# A nanobody against an Oligoflexus GreA/GreB family factor

The target is a GreA/GreB family elongation factor from Oligoflexus, and the sequence used may be one domain of the protein. The binding site is mostly helical, with a cluster of glutamates beside a stretch of leucines and basic residues. The binder is a 115-residue nanobody (VHH). All structures and changes in binding described here come from computer predictions, not from experiments.

Target sequence: MKTVTQFQDIKTEQRIEMITDQDLKRVLSFLRGDCRDISIVEMWEEKIEKAEIIMQDEAPPDLVTMNSIIRCGDSNFTLVFPREADIDQGRISILAPLGMALLGARVGQTISWQARDGQMRALVIDSISYQPEASGDWHL

Starting nanobody: EVQLVESGGGLVQTGDSLRLSCAASGSVEGVFASAWFRQAPGKQRELVARVFMSGRIKYADFAKVRFTISRDTAKQTVYLQMSSLRPEDTAVYYCAVLVDATQYWGQGTQVTVSS

The predicted pose of the binder on its target:
Amino acid sequence: MKTVTQFQDIKTEQRIEMITDQDLKRVLSFLRGDCRDISIVEMWEEKIEKAEIIMQDEAPPDLVTMNSIIRCGDSNFTLVFPREADIDQGRISILAPLGMALLGARVGQTISWQARDGQMRALVIDSISYQPEASGDWHL
Amino acid sequence: EVQLVESGGGLVQTGDSLRLSCAASGSVEGVFASAWFRQAPGKQRELVARVFMSGRIKYADFAKVRFTISRDTAKQTVYLQMSSLRPEDTAVYYCAVLVDATQYWGQGTQVTVSS
């Protein structure tokens, strides 16, 4: 198995987030072409530096990937690209702080983010009801 | 396909400066980050400096004052300027780039700093 984790700063490792190679390619394509906000690009750079990159077919079924549907308490979220975002329907943009925190997390993990009102929020990922990789939807 | 060629290493004395270069050939569309790593005999490879697609730069603590990473995107080249070299900087220095999800490595260039 080929790994690209050599960019990681292992001195501060606490928990390694995983990102599939397919999701990384799609995120990087978006950041290069469609995202003009340098602060969002920099937040993604920090996240990717700390992540372990895995092959799509090696994604464990409890890993949050793009287009996954995630249950957290009474809420369901779908992780999507910005054009597909609809906060009222739980479709969370990858550019939103919650979306960035969700990508690469595992079932049972507590994630945290700063909401738009400045308050720190946290939630526990209870389950993934749909993951494209586990469902054989590799073309998404 | 990306191939990386490092140059600029050699034998120098304590206090000297060196400039390492890493030239990329092939398609570098989609470069996320370019970096220098080093590995001394018997030690783990360690990050020296990284420059991201945004231009943001990160240095290892030992490099913050004495080393400078820079890039020339038109020439597809990344540089490491090393100043005030010490014997503990002796290592093989490797260039690395992350293009999409694939990390590419150069073959390394030896830097030896004598007392």
């Amino acid at each position: 198995m080929k790994t690209v984790t050599q960019f990681q700063d292992i001195k501060t490792e606490q928990r390694i987030e995983m990102i599939t190679d397919q999701d990384l390619k799609r995120v990087l394509s978006f950041l290069r072409g469609d995202c003009r906000d340098i602060s969002i690009v920099e937040m993604w750079e920090e996240k990717i530096e700390k992540a372990e990159i895995i092959m799509q077919d090696e994604a464990p079924p409890d890993l949050v990937t793009m287009n996954s549907i995630i249950r957290c308490g009474d809420s369901n979220f779908t992780l999507v690209f910005p054009r597909e975002a609809d906060i009222d329907q739980g479709r969370i943009s990858i550019l939103a702080p919650l979306g960035m925190a969700l990508l690469g997390a595992r079932v049972g993990q507590t994630i945290s983010w700063q909401a738009r009102d400045g308050q720190m929020r946290a939630l526990v990922i209870d389950s993934i009801s749909y993951q494209p990789e586990a469902s054989g939807d590799w073309h998404l | 396909e990306v191939q990386l060629v490092e140059s600029g290493g050699g034998l120098v004395q304590t206090g000297d400066s060196l400039r390492l270069s890493c030239a990329a050939s092939g398609s570098v569309e989609g470069v996320f980050a370019s970096a220098w790593f080093r590995q001394a005999p018997g030690k783990q490879r360690e990050l020296v400096a990284r420059v991201f697609m945004s231009g943001r730069i990160k240095y290892a603590d030992f490099a913050k004052v004495r080393f400078t990473i820079s890039r020339d995107t038109a020439k597809q080249t990344v540089y490491l300027q090393m100043s005030s070299l010490r014997p503990e900087d002796t290592a093989v220095y490797y260039c690395a780039v992350l293009v999409d999800a694939t990390q590419y490595w150069g073959q390394g260039t030896q830097v030896t700093v004598s007392s």

Residues are numbered sequentially along each chain, without an antibody numbering scheme. At the start, the nanobody's CDR2 faces target E42, E45, E46 and E49, while CDR3 lies against target D21, L24, K25, R32 and I53. F32 in CDR1 packs on target L28, E45 and I48, and several binder residues touch target F7. Each design edits the parent, meaning the best design so far, and is compared with it.

## The glutamate cluster and neighbouring CDR1

The first design is F52G, in CDR2, where the phenylalanine packs against target E45 and E49. The edit is classed as strongly affinity-reducing in the prediction. The model finds no reliable placement for the nanobody. Glycine removes the whole ring, which probably covers the nonpolar stems of the two glutamates.

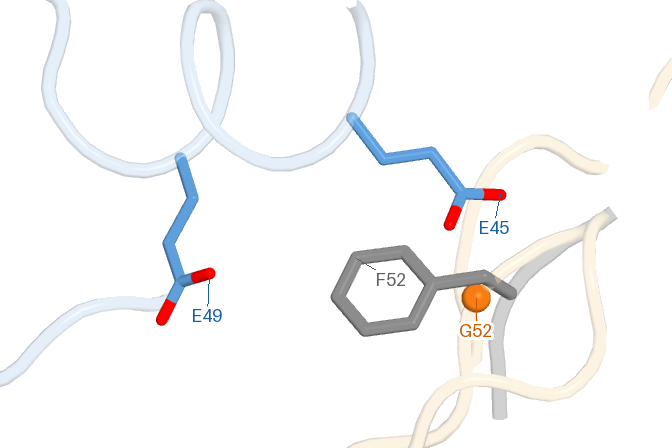
F52G beside target E45 and E49, with the old side chain in gray, the new one in orange and target residues in blue. Each close-up shows one of several predicted models, with close polar atoms joined by dashes; the text counts only contacts that most of the models share.

A33S adds a hydroxyl to a CDR1 alanine that only grazes target F7. Introducing it is predicted to raise binding, and this design becomes the parent. The serine has no steady target contact, but the pose shifts: the backbone of binder G30 gains a hydrogen bond to target R32, and binder D100 stops packing on target K25. The benefit therefore seems indirect, perhaps arising from how the loop sits.

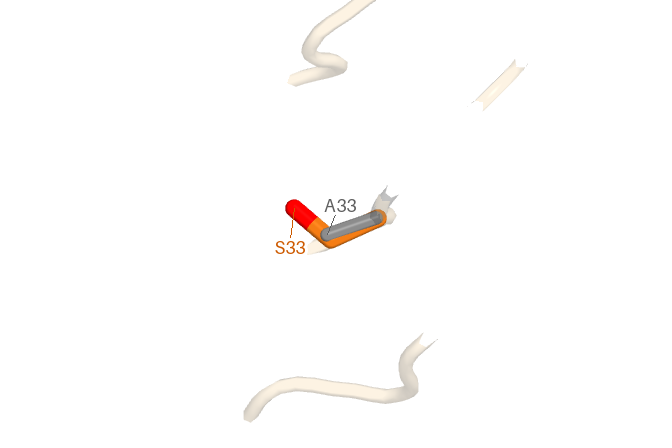
A33S, with no target residue close enough to be drawn.

In CDR2, R50 packs on target E49 and forms a salt bridge with it. Consider R50K, which tends to leave predicted binding alone, so the parent stays. Lysine keeps the salt bridge without the packing, and binder A101 loses its contact with target K25. Either positive side chain appears able to serve E49.

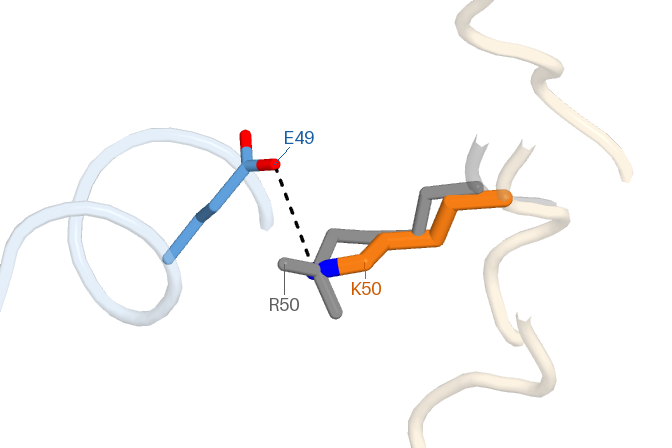
R50K with target E49.

R56Y changes a CDR2 arginine that packs on target E42 and makes salt bridges with E45 and E46. Where this edit is made, predicted affinity falls sharply. No dependable pose emerges. Tyrosine is large but neutral, so it probably cannot replace a charge shared between two carboxylates.

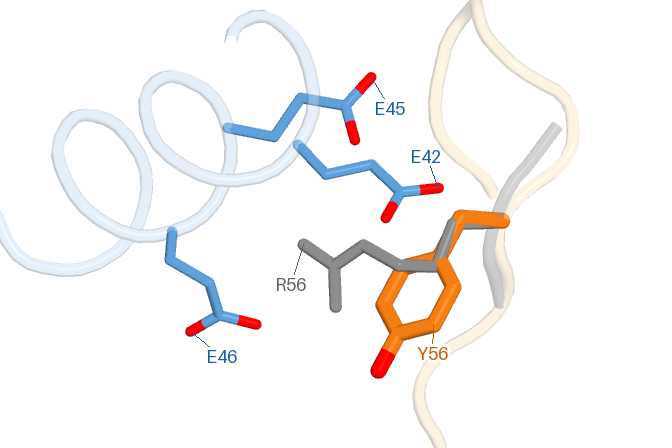
R56Y laid onto the parent's pose, with target E42, E45 and E46.

Next is K58R, at a CDR2 lysine that forms salt bridges with target E46 and E49 and packs on E49. Its predicted classification is affinity-neutral, and it is not carried forward. Arginine reproduces all of these contacts, although the hydrogen bond from binder G30 to target R32 disappears. As at position 50, the charge seems to matter more than the group carrying it.

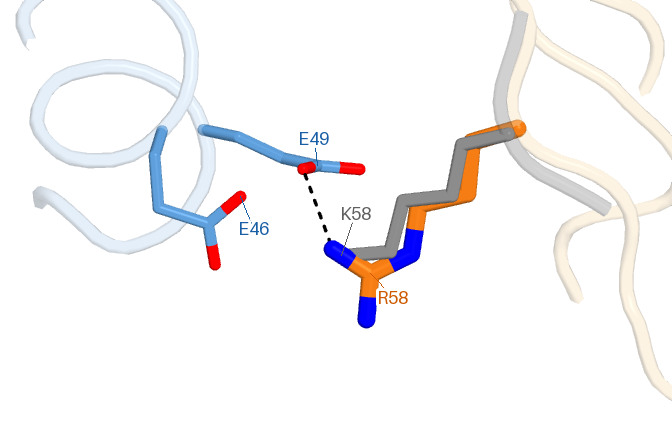
K58R with target E46 and E49.

R56T puts a short polar residue in place of the arginine that spans target E42, E45 and E46. Introducing it is expected to lower binding greatly. Threonine makes a hydrogen bond to E42, but both salt bridges are gone. A neutral hydrogen bond is apparently poor compensation on such an acidic surface.

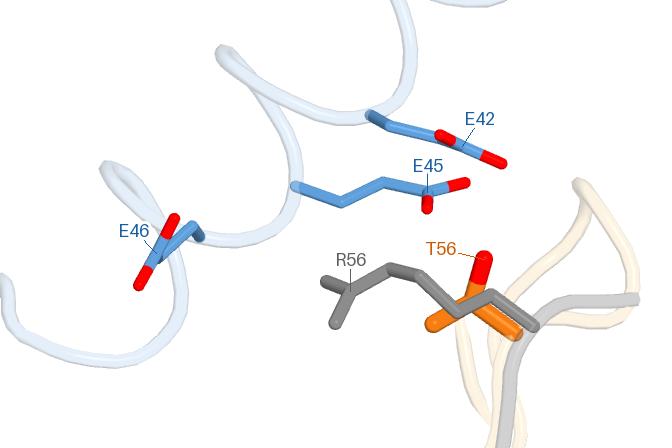
R56T with target E42, E45 and E46.

F52N exchanges the ring lying on target E45 and E49 for a small amide. In the model, this edit worsens binding severely. The complex has no trustworthy pose. Asparagine could in principle donate hydrogen bonds to glutamate, but the result suggests that this spot needs a broad packing surface.

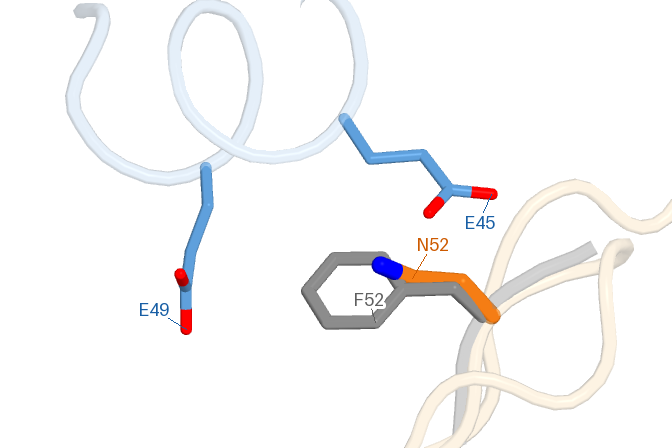
F52N laid onto the parent's pose, with target E45 and E49.

F52I offers the same two target glutamates a branched hydrophobic side chain instead of the ring. With this edit, computed affinity drops steeply. Isoleucine packs on E45 but no longer on E49. Taken with glycine and asparagine, this implies that hydrophobicity alone is insufficient and that the reach and flat shape of phenylalanine count.

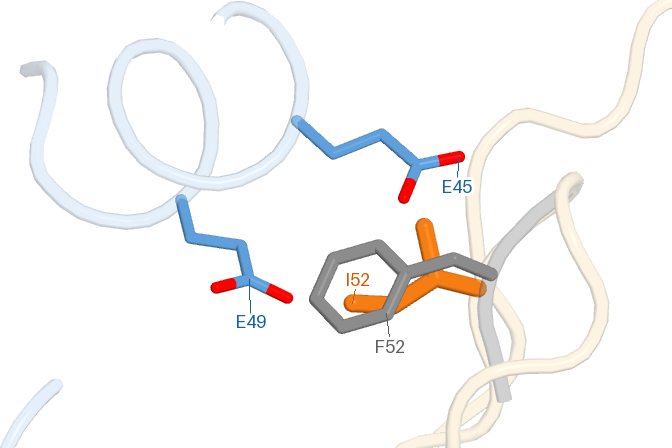
F52I with target E45 and E49.

R56H places an imidazole where arginine packs on target E42 and pairs with E45 and E46. The prediction classes it as strongly affinity-reducing. Histidine retains the packing on E42 but neither salt bridge. It is shorter and mostly uncharged at neutral pH, so all three replacements point to a need for a long, positive side chain.

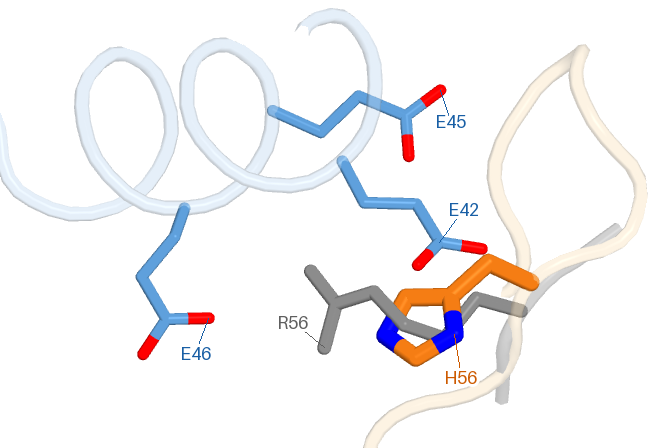
R56H with target E42, E45 and E46.

## CDR3 against the leucine-rich helix

A101Q enlarges a CDR3 alanine that packs on target D21, L24 and K25. Introducing it is predicted to weaken binding substantially. The nanobody cannot be placed with confidence. A likely explanation is that the methyl group sits close against the helix in this parent, leaving little room for glutamine.

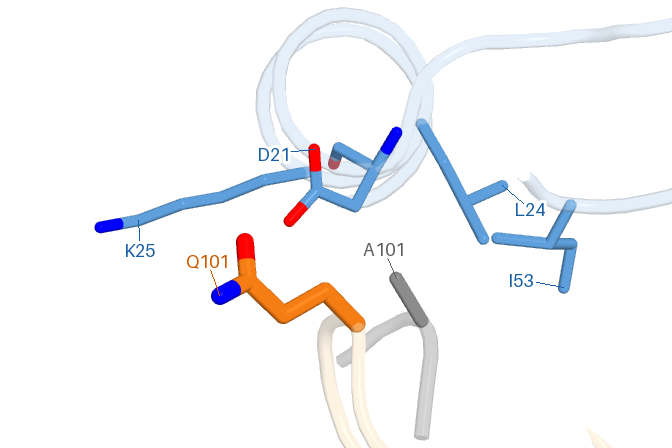
A101Q with target D21, L24, K25 and I53.

The neighbouring binder residue, D100, only brushes target K25, L28 and R32 in this parent. Consider D100Y, which tends to worsen modelled binding, though less drastically than A101Q. Tyrosine packs on K25, while binder A101 loses its own contact with that lysine. The ring may simply displace its neighbour, and it also removes a negative charge near two basic target residues.

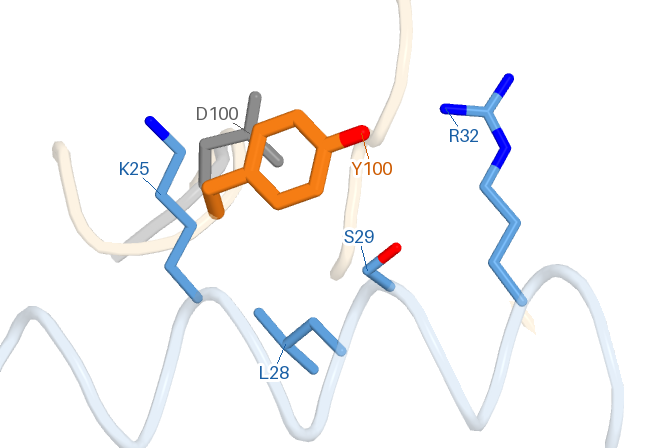
D100Y with target K25, L28, S29 and R32.

## CDR2 and CDR1 around target R32

M53G removes a CDR2 side chain that packs on target L31, R32 and E45. Where this edit is made, predicted affinity declines heavily. No convincing pose remains. Methionine links the leucine-rich helix to the glutamate cluster, and losing it probably leaves a gap, although glycine may also loosen the loop.

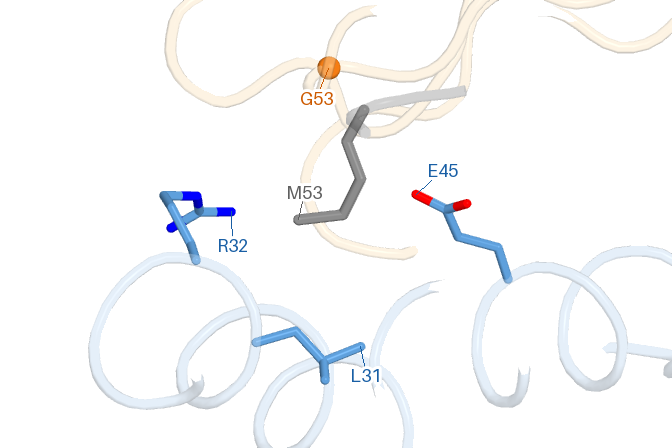
M53G with target L31, R32 and E45.

E29S alters a CDR1 glutamate that has no consistent contact with the target. On this parent, it is classed as strongly affinity-reducing by prediction. The model no longer settles on a reliable complex. The contacts do not explain this result.

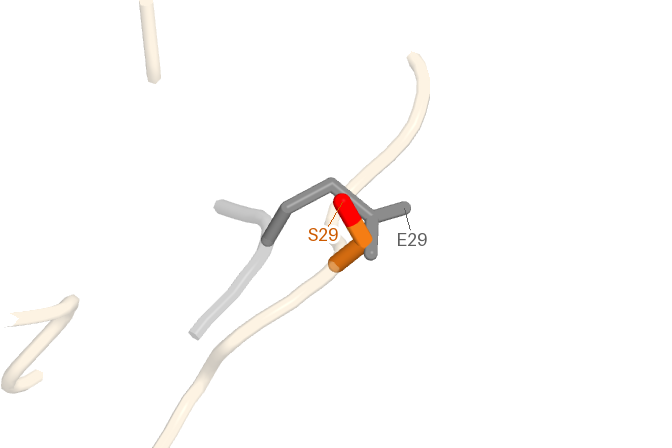
E29S, with no target residue near enough to be shown.

G30D adds an acidic side chain to the CDR1 glycine whose backbone hydrogen-bonds to target R32. Introducing it is expected to leave binding intact, and the parent is unchanged. Aspartate packs on R32 and forms a salt bridge in place of the backbone bond, while binder D100 regains its packing on target K25. One way of holding R32 seems to be traded for another of similar value.

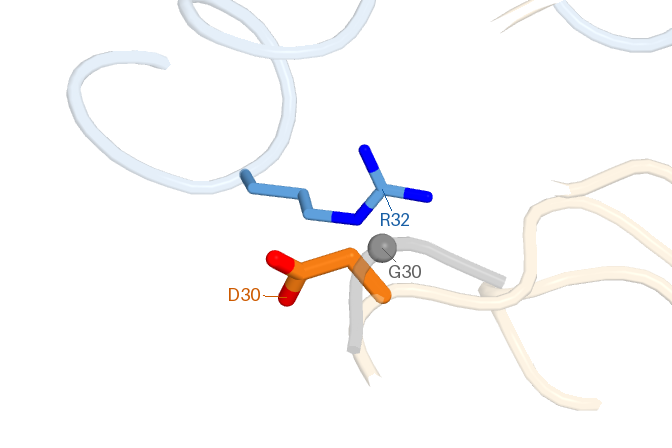
G30D with target R32.

## The base of CDR3 and the CDR1 loop

L98 in CDR3 makes only glancing contact with target I48 and I53. Consider L98Q, which improves predicted binding by a large margin and becomes the new parent, with A33S retained. Glutamine is also only lightly engaged, skimming target L24, I48 and I53, and binder A101 stops packing on target L24 and K25. These contacts do not account for the gain. One possibility is that a polar residue suits this loosely packed position and lets CDR3 settle differently.

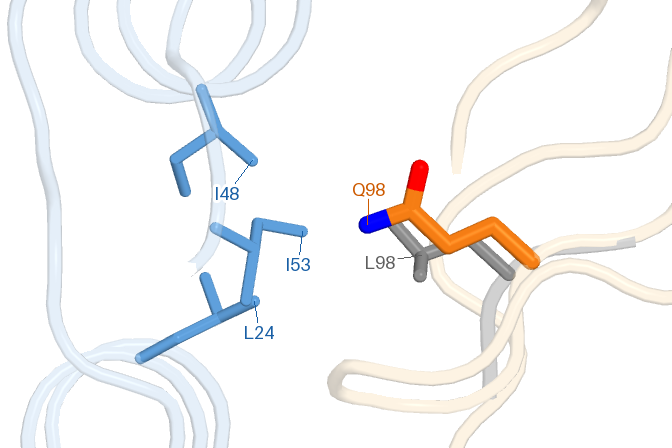
L98Q with target L24, I48 and I53.

E29S is now made on the parent carrying L98Q, where the binder's glutamate again lacks a steady target contact. With this edit, computed affinity is preserved, and the parent stays. Serine makes no steady contact either. The contrast with the earlier E29S design suggests that the effect depends on the background, perhaps because the complex with L98Q is less easily disturbed.

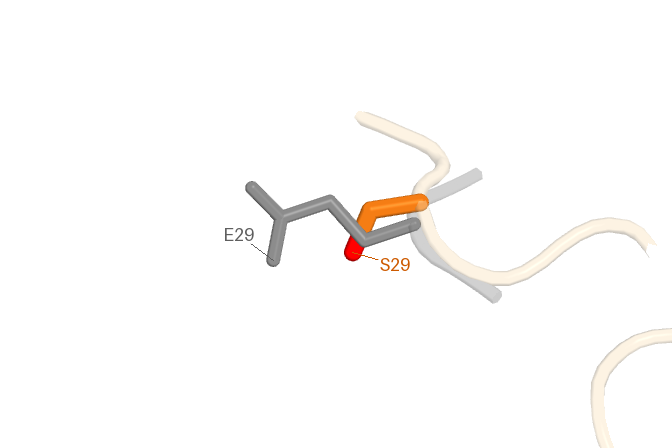
E29S on the L98Q parent, with no target residue within drawing range.

## The resulting interface

The best design overall is A33S+L98Q. It is predicted to bind far better than the starting nanobody, and its interface is modelled with confidence.

Final nanobody: EVQLVESGGGLVQTGDSLRLSCAASGSVEGVFSSAWFRQAPGKQRELVARVFMSGRIKYADFAKVRFTISRDTAKQTVYLQMSSLRPEDTAVYYCAVQVDATQYWGQGTQVTVSS

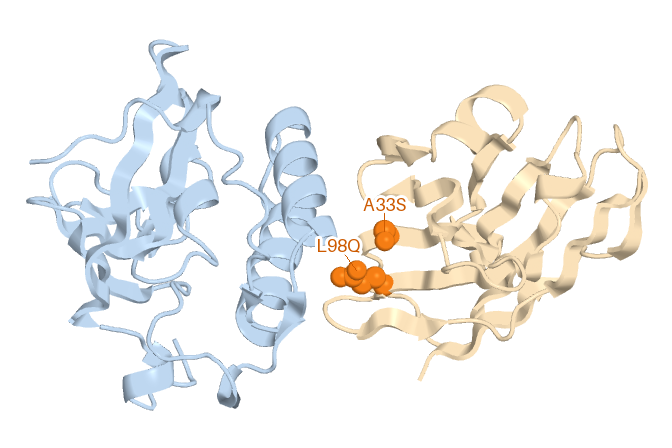
The whole final complex, with the target in pale blue, the binder in pale orange and the side chains of A33S+L98Q as orange spheres.

The predictions favor a binder whose CDR2 meets the target's glutamates with both positive charge and close packing. Binder R56 bridges target E45 and E46, and tyrosine, threonine and histidine are all poor substitutes. Binder positions 50 and 58 accept either lysine or arginine, with 50 pairing with target E49 and 58 with E46 and E49. Position 52 favors phenylalanine across target E45 and E49, and position 53 favors methionine over glycine against target L31, R32 and E45. Binder F32 packs on target L28, E45 and I48, and binder S54 hydrogen-bonds to E45, although neither is tested by an edit.

On the other helix, target R32 is held by the backbone of binder G30 and by a salt bridge from binder D100, while binder A101 rests on target D21. Here the predictions favor aspartate over tyrosine at 100 and a small residue at 101, at least before L98Q is added. They also favor serine at 33 and glutamine at 98, both polar residues with little direct contact. The changes to avoid are removing the charge at 56, shrinking 52 or 53, and adding bulk at 100 or 101. Position 29 calls for care, since serine is tolerated there only in the design that carries L98Q.